# Side-chain replacements in a nanobody designed against a Zn-ribbon domain-containing OB-fold protein

Target, a Zn-ribbon domain-containing OB-fold protein: MGWYASVPHPYGCVLSKKVEGVIKMEIIEFDAKWEIPFKHSAGEHATKFFEGLKQKKILGVRCPSCKRVLVPPRAFCERCFVKTDEWVEVKDEGEVLTMTVTYMKFTGLPDPPYAVGIVKLDGADTGMLCFLGGVDLSDWRKVHEIFKPGSRVKAVWKEKPEGKITDILYFKPVR

Starting nanobody, numbered sequentially along the chain: QVQLQESGGGLVQPGGSLRLSCAASGTTLKDMDVGWYRQAPGKERELVASIYFLGGIEYAESVEGRFTISRDNVKNTLYLQMNSLKPEDTAMYYCRDRDTDSWGQGTQVTVSS

Modelled complex:
Amino acid sequence: MGWYASVPHPYGCVLSKKVEGVIKMEIIEFDAKWEIPFKHSAGEHATKFFEGLKQKKILGVRCPSCKRVLVPPRAFCERCFVKTDEWVEVKDEGEVLTMTVTYMKFTGLPDPPYAVGIVKLDGADTGMLCFLGGVDLSDWRKVHEIFKPGSRVKAVWKEKPEGKITDILYFKPVR
Amino acid sequence: QVQLQESGGGLVQPGGSLRLSCAASGTTLKDMDVGWYRQAPGKERELVASIYFLGGIEYAESVEGRFTISRDNVKNTLYLQMNSLKPEDTAMYYCRDRDTDSWGQGTQVTVSS
Repeated sequence: MGWYASVPHPYGCVLSKKVEGVIKMEIIEFDAKWEIPFKHSAGEHATKFFEGLKQKKILGVRCPSCKRVLVPPRAFCERCFVKTDEWVEVKDEGEVLTMTVTYMKFTGLPDPPYAVGIVKLDGADTGMLCFLGGVDLSDWRKVHEIFKPGSRVKAVWKEKPEGKITDILYFKPVR
Repeated sequence: QVQLQESGGGLVQPGGSLRLSCAASGTTLKDMDVGWYRQAPGKERELVASIYFLGGIEYAESVEGRFTISRDNVKNTLYLQMNSLKPEDTAMYYCRDRDTDSWGQGTQVTVSS
């Protein structure tokens, strides 16, 4: 859902570049060398991440150059252009960076209203797009106050995780 | 204070059906992750079915296709429709609000061969 939803492309993930480019001034271009090494590396990272979810663990990777812990894990650090292979477990709680409440129905998403936000997990240096919940969503002003930037949130897990992104159901407020 | 009251248990023959109810007060079920759990004699309590805040549903493999969880947000009541019952479904059935970790007193389901 979302953060691995970039369309696989022989030359890399264009959608991921666009999301990162909104936040950064650097030009992130995937230079087409050979897609096999890139594609293979991305598959290994996704597999290990999902195996972690099956155990209710959220894994990231540390860039050996800039030391940022990237969640979700990525085969390469887009900032430093180096391979990442140092796995780090991060917490399943963190803070809201930004959020919105949606009142429109979109195919494949929950019935509105629903809330989504970017959550920076404790131990991570990147944000992750997540559903927010565990509160009444009918009054958007109250929802925005509950999940205002800096608000503490914690993952709500599926009872028996299956190794899928849907194993994290949403993030709820921590009091 | 969250209060959960199960009802609808009983004795039924194999292949039969029962519908369990869990009436809730002190909470609003539509805003919570809620579910049914069961405990057979000498065994640990296990998940039967959950319905989640955003509408997702999870079933134990042993009951999938035979049991259906639902909730009525107007009545603030959680249901479990149990069809094609088997002797191994014999257990005390509990409803649970995961947010407050509140449990009901349970209702006995007995499937006699």

All structures and binding outcomes described here are computed rather than measured.

## 1. S50E/D99P

The predicted effect of S50E/D99P on binding is strongly unfavorable. Originally, binder Ser50 in CDR2 grazes target Glu159, and Asp99 in CDR3 forms a salt bridge with target Lys172. The variant cannot be placed reliably, plausibly because glutamate repels Glu159 while proline removes the bridge. The starting design remains the incumbent.

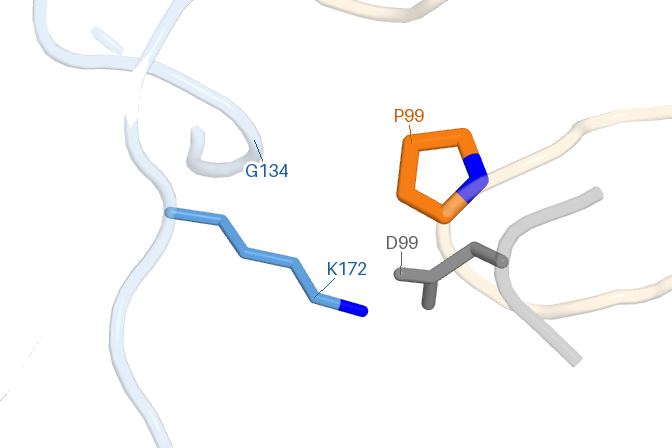
D99P near target Gly134 and Lys172, with the old side chain gray, the new one orange and target residues blue. These views use one predicted model apiece and draw its polar contacts as dashes; the description keeps to bonds found in a majority of the models.

## 2. D31L/G56D

With D31L/G56D, predicted binding improves. In CDR1, Asp31 lies near the like-charged target Asp136, whereas Leu31 rests against it, presumably relieving repulsion. In CDR2, Asp56 reaches target Leu169, where glycine has no stable contact. Either replacement could supply the gain, which comes although binder Arg96 and Arg98 lose their salt bridges to target Glu159. Both replacements carry forward.

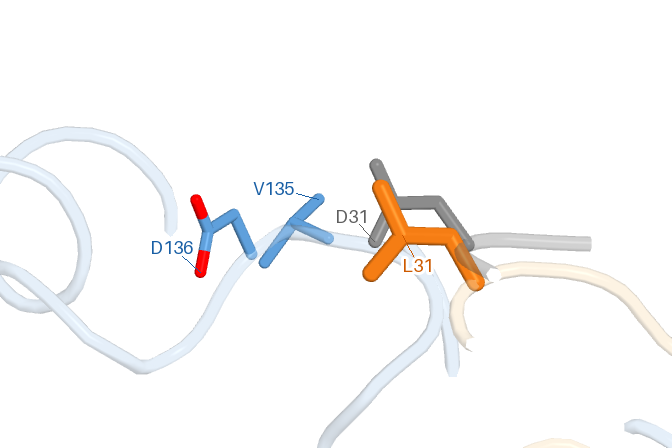
D31L beside target Val135 and Asp136.

## 3. L31V/Y52D

Carrying L31V/Y52D, the modelled complex appears far less stable than the incumbent. Binder Leu31 normally touches target Asp136, and Tyr52 in CDR2 lies against target Leu169. No dependable arrangement emerges; valine has less reach, and a charged aspartate probably suits Leu169 less than an aromatic ring does.

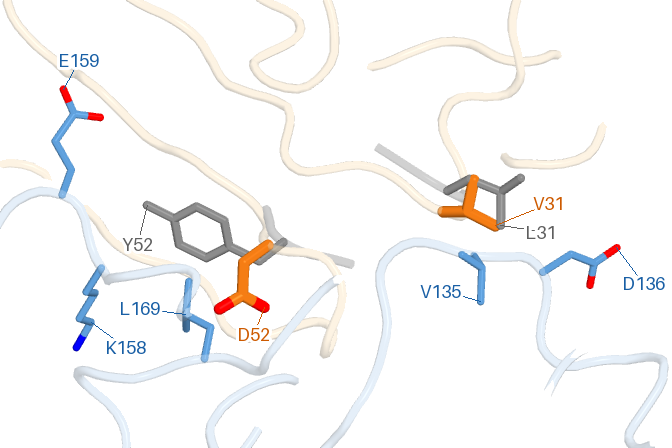
L31V/Y52D overlaid on the incumbent's pose, with target Asp136, Glu159 and Leu169.

## 4. E58K/R98W

E58K/R98W is predicted to render the binder much less potent at binding than the incumbent. Glu58 in CDR2 hydrogen-bonds to the target backbone at Glu159 and Lys160, as Arg98 in CDR3 does at Trp157. The new contacts are uncertain, but lysine may be repelled by target Lys158 and Lys160, and rigid tryptophan may miss arginine's hydrogen bond.

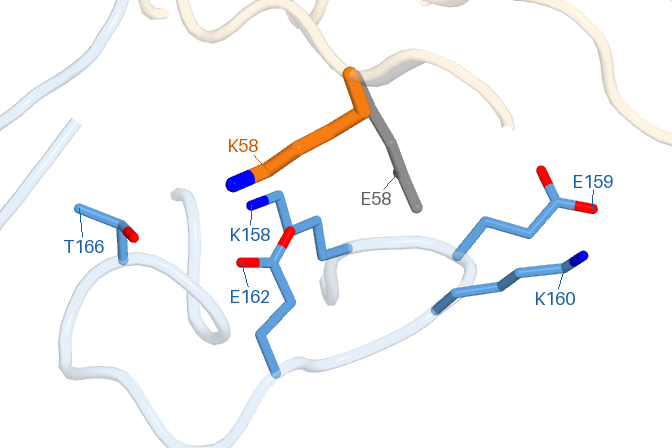
E58K superposed on the incumbent's pose, with target Lys158, Glu159 and Lys160.

## 5. F53Y/L54K

Computed binding, given F53Y/L54K, drops sharply. In the incumbent's CDR2, Phe53 covers the target loop at Gly133, Gly134, Val135 and Leu137, Leu54 meets target Pro110 and Phe131, and both touch target Tyr170. The variant has no clear binding mode, perhaps because this largely nonpolar patch poorly accommodates an added hydroxyl and charge.

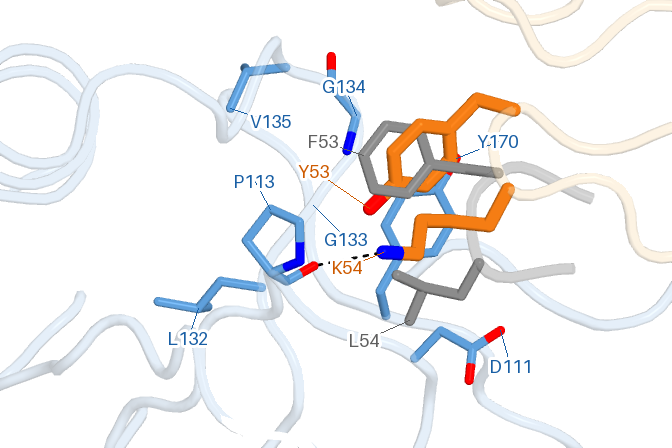
F53Y/L54K with target Gly133, Gly134, Val135 and Tyr170.

## 6. Y52V/I57Y

Y52V/I57Y has a markedly unfavorable predicted effect on binding. Binder Tyr52 contacts target Leu169, while Ile57, also in CDR2, has no consistent target partner. The variant's position is unresolved. Valine may be too short to substitute for the ring, although added bulk at position 57 could also matter.

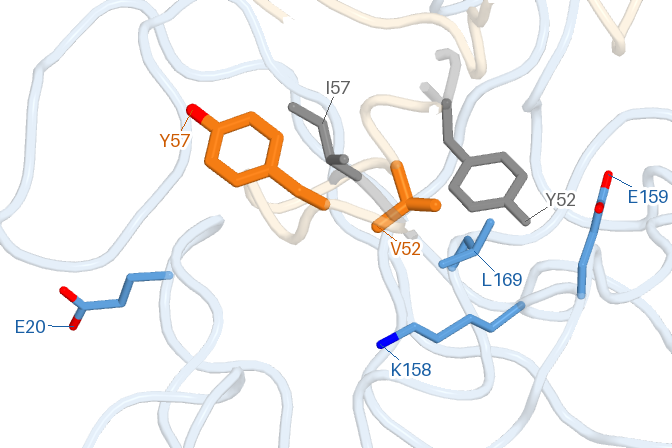
Y52V/I57Y with target Glu20, Lys158, Glu159 and Leu169.

## 7. Y52R/F53Y

With Y52R/F53Y, modelled binding weakens greatly. The original rings lie against target Leu169 and the loop around Gly134, respectively, and their successors cannot be located with confidence. Both replacements add polarity to mostly nonpolar contacts, where shedding water may be costly.

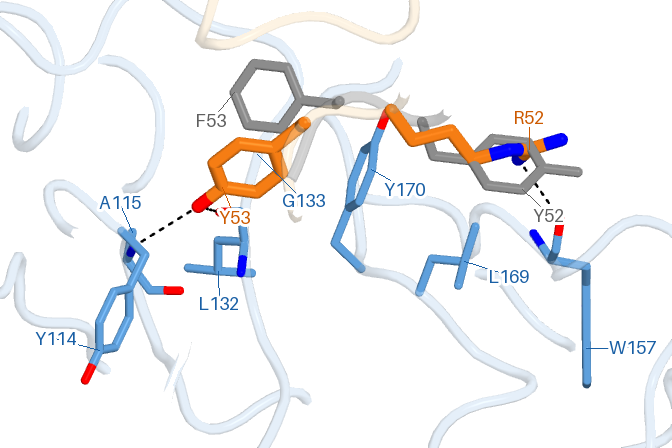
Y52R/F53Y with target Gly133, Trp157, Leu169 and Tyr170.

## 8. Y52F/D56E

Carrying Y52F/D56E, the predicted complex appears much less stable than the incumbent. Binder Tyr52 and Asp56 both touch target Leu169, and these conservative changes leave no trustworthy pose. The missing hydroxyl or the longer acid may be responsible, but the contacts do not explain so large a loss.

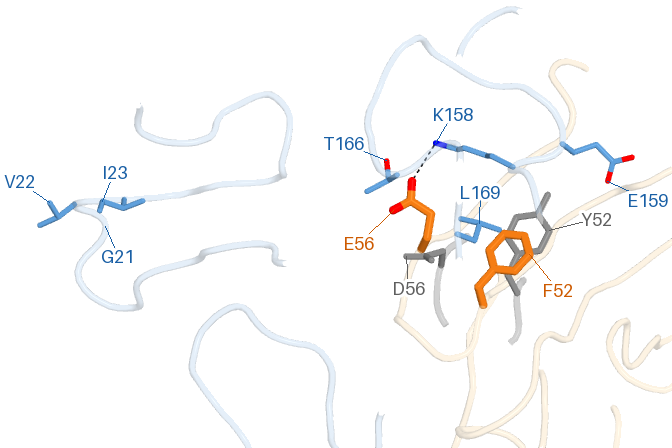
Y52F/D56E with target Lys158, Glu159, Thr166 and Leu169.

## 9. Y52A/L54F

Y52A/L54F is expected to leave the nanobody a far weaker binder than the incumbent. Alanine removes the ring that meets target Leu169, while phenylalanine enlarges the side chain facing target Pro110, Phe131 and Tyr170. The resulting interface is undefined, and the two effects cannot be separated.

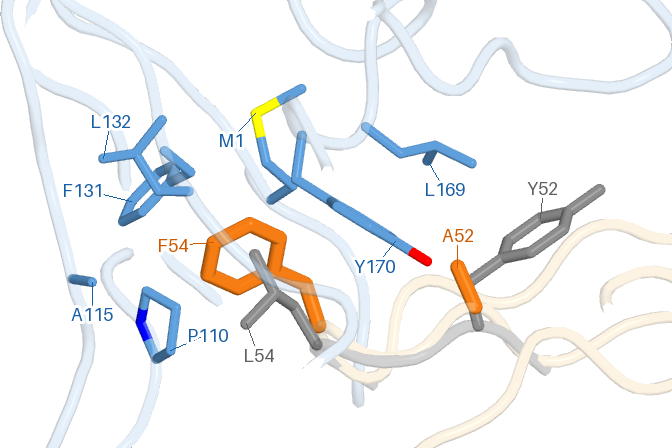
Y52A/L54F overlaid on the incumbent's pose, with target Pro110, Phe131, Leu169 and Tyr170.

## 10. S50T/F53L

Predicted binding, given S50T/F53L, falls steeply. Binder Ser50 only brushes target Glu159, whereas Phe53 spreads over the loop around target Gly134. No convincing placement results. Branched leucine may fit the glycines less well than a flat ring, or threonine's extra methyl may crowd its surroundings.

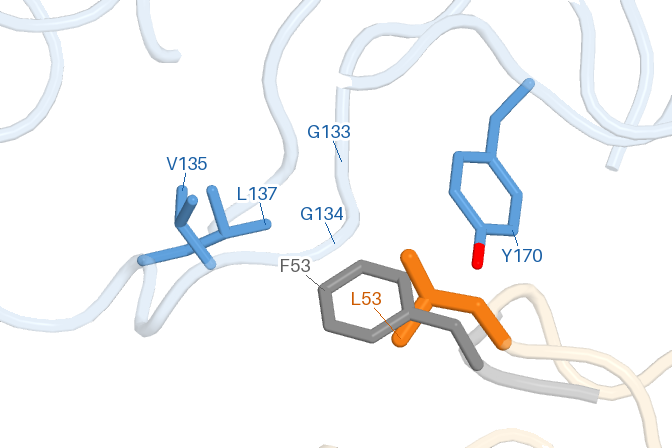
F53L superposed on the incumbent's pose, with target Gly133, Gly134, Leu137 and Tyr170.

## 11. E58Y/D99T

The computed effect of E58Y/D99T on binding is highly unfavorable. The nanobody sits differently on the target: Tyr58 leans on target Lys160 without glutamate's backbone hydrogen bonds, and Thr99 skims target Gly134 and Tyr170 instead of pairing with Lys172. This suggests that one or both acids help orient the binder.

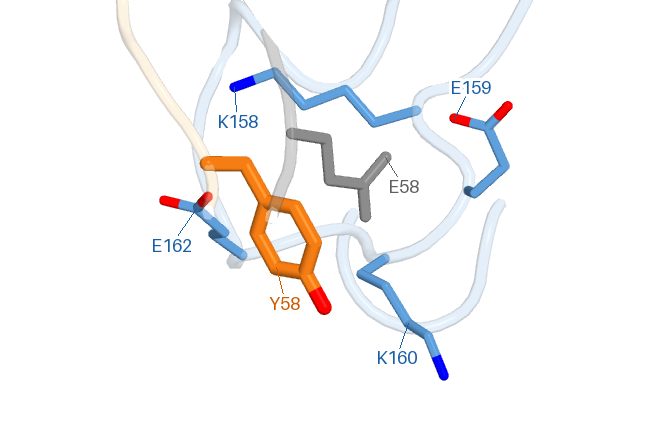
E58Y with target Lys158, Glu159, Lys160 and Glu162.

## 12. F53D/D56H

With F53D/D56H, predicted binding weakens. Binder Asp53 hydrogen-bonds to the backbone of target Gly134 and still touches Tyr170, but gives up phenylalanine's broad coverage of the loop. His56 keeps the contact with target Leu169. Elsewhere, binder Arg96 and Arg98 regain their bridges to target Glu159, while Asp33 no longer rests against target Tyr170. The polar gains apparently do not repay the lost packing.

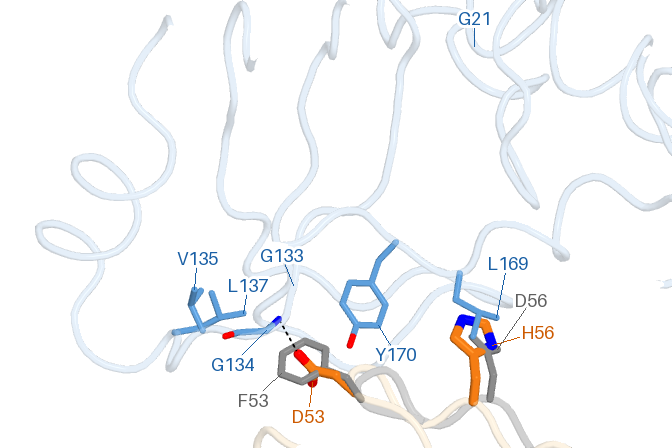
F53D/D56H with target Gly134, Leu137, Leu169 and Tyr170.

## 13. R98Y/D99L

Carrying R98Y/D99L, the computed complex appears far less stable than the incumbent. Both CDR3 residues have polar partners on the target, the Trp157 backbone for Arg98 and Lys172 for Asp99. The variant finds no settled orientation, plausibly because its uncharged side chains cannot reproduce those pairings.

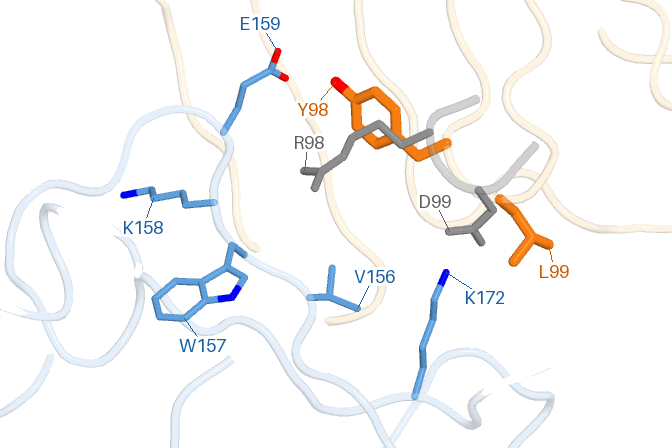
R98Y/D99L overlaid on the incumbent's pose, with target Trp157, Glu159 and Lys172.

## 14. L54F/R98K

L54F/R98K is predicted to render the binder more potent at binding than the incumbent. Phe54 retains leucine's contacts with target Pro110, Phe131 and Tyr170 and extends to Tyr114, Leu132, Gly133 and Leu137, seemingly filling this nonpolar patch more fully. Lys98 trades arginine's hydrogen bond to target Trp157 for a salt bridge with Glu159, and binder Leu31 loses touch with target Asp136.

Neither replacement is tested alone, although the result points to Y52A as the likelier liability in variant 9. This variant becomes the incumbent.

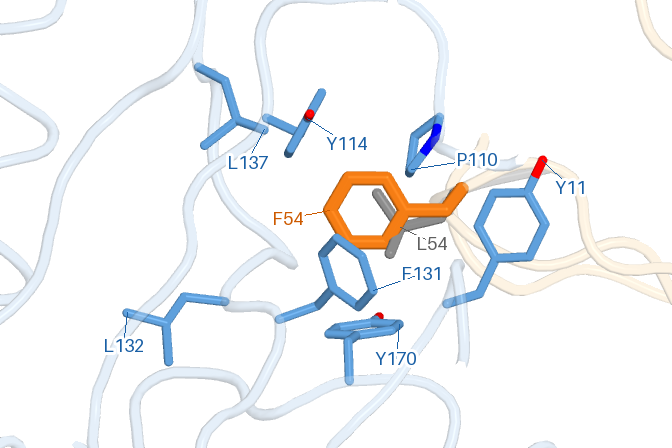
L54F among target Pro110, Tyr114, Phe131, Leu132, Leu137 and Tyr170.

## 15. S50G/K98N

Modelled binding, given S50G/K98N, drops substantially. Both binder positions face target Glu159, Ser50 through a glancing contact and Lys98 through a salt bridge. The variant's geometry is uncertain, but short, neutral asparagine cannot form that bridge, and glycine may loosen the base of CDR2.

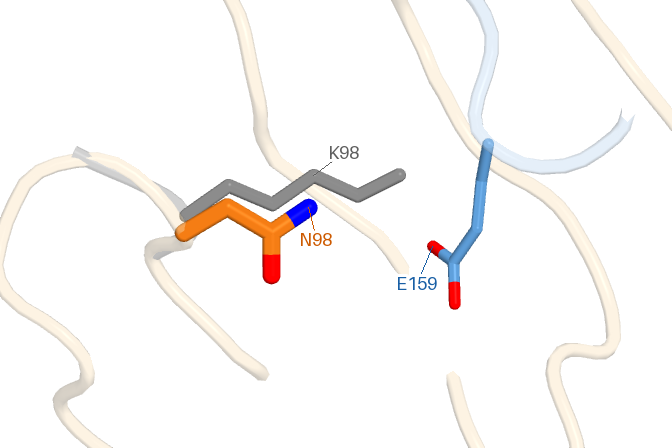
K98N superposed on the incumbent's pose, with target Glu159.

## 16. Y52W/K98L

Y52W/K98L has a strongly unfavorable predicted effect on binding. In this incumbent, Tyr52 both touches target Leu169 and hydrogen-bonds to the backbone of Glu159, whose side chain pairs with binder Lys98. No credible pose is obtained, possibly because tryptophan is bulkier and lacks the hydroxyl, while leucine lacks the charge.

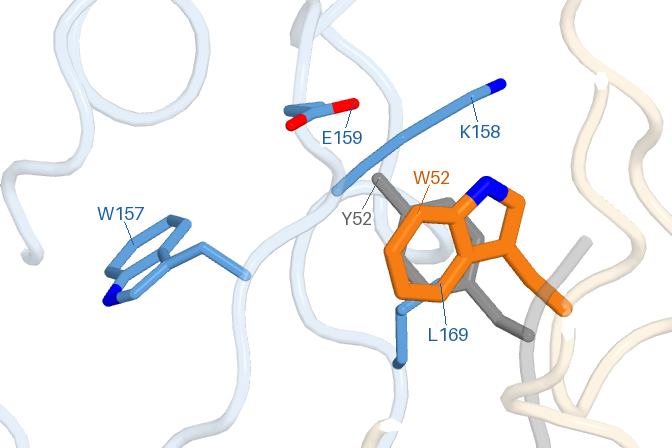
Y52W with target Trp157, Lys158, Glu159 and Leu169.

## 17. F53S/F54L

With F53S/F54L, computed binding weakens. Binder Ser53 hydrogen-bonds to target Tyr170 but leaves the loop around Gly134, and Leu54 reaches only target Phe131 and Tyr170. Binder Glu58 also loses its packing against target Glu159. Reduced nonpolar coverage is the likely cause, and the incumbent stands.

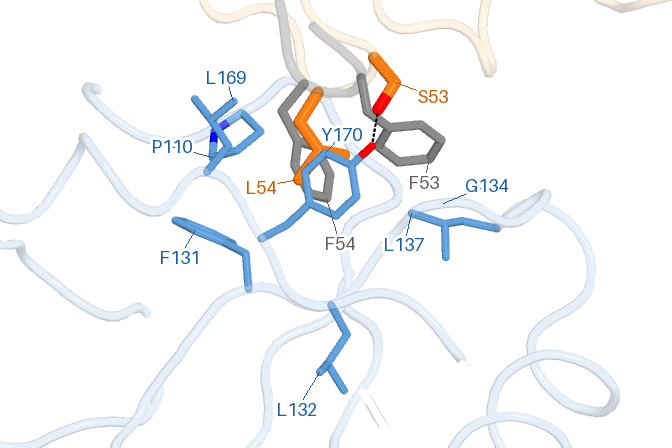
F53S/F54L with target Phe131, Gly134, Leu137 and Tyr170.

## Final design and target preferences

The best design is variant 14, carrying D31L/L54F/G56D/R98K. It is predicted to bind far better than the starting nanobody, with moderate confidence in its interface.

Final sequence: QVQLQESGGGLVQPGGSLRLSCAASGTTLKLMDVGWYRQAPGKERELVASIYFFGDIEYAESVEGRFTISRDNVKNTLYLQMNSLKPEDTAMYYCRDKDTDSWGQGTQVTVSS

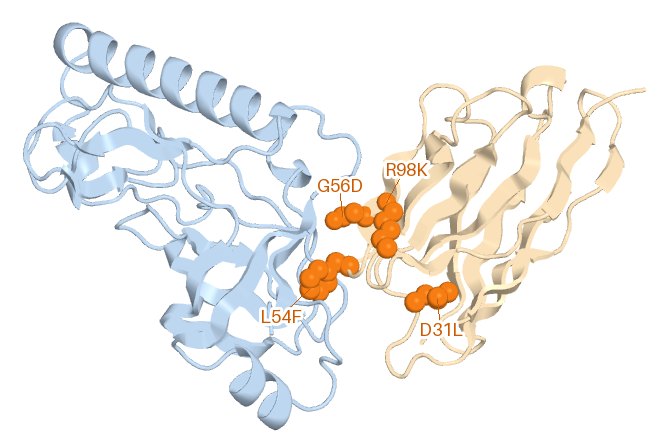
The final complex, with the target pale blue, the binder pale orange and side chains that differ from the start as orange spheres.

The predictions favor phenylalanines at binder positions 53 and 54, covering the target's Gly133–Gly134 loop and the strand residues Tyr114, Phe131 and Tyr170. Beside them, binder Tyr52 and Asp56 meet target Leu169, and binder Asp33 hydrogen-bonds to target Tyr170.

Around this core, they favor matched polar groups: Glu58 against the target backbone at Glu159 and Lys160, Tyr37 and a positive residue at 98 facing target Glu159, and Asp99 facing target Lys172. A neutral residue at 31 may help by avoiding repulsion from target Asp136.

The predictions disfavor replacing Tyr52 or Phe53, adding charge to the nonpolar patch, and removing or reversing the charges at 58, 98 and 99. Because every variant pairs two replacements, these preferences for individual positions remain inferences.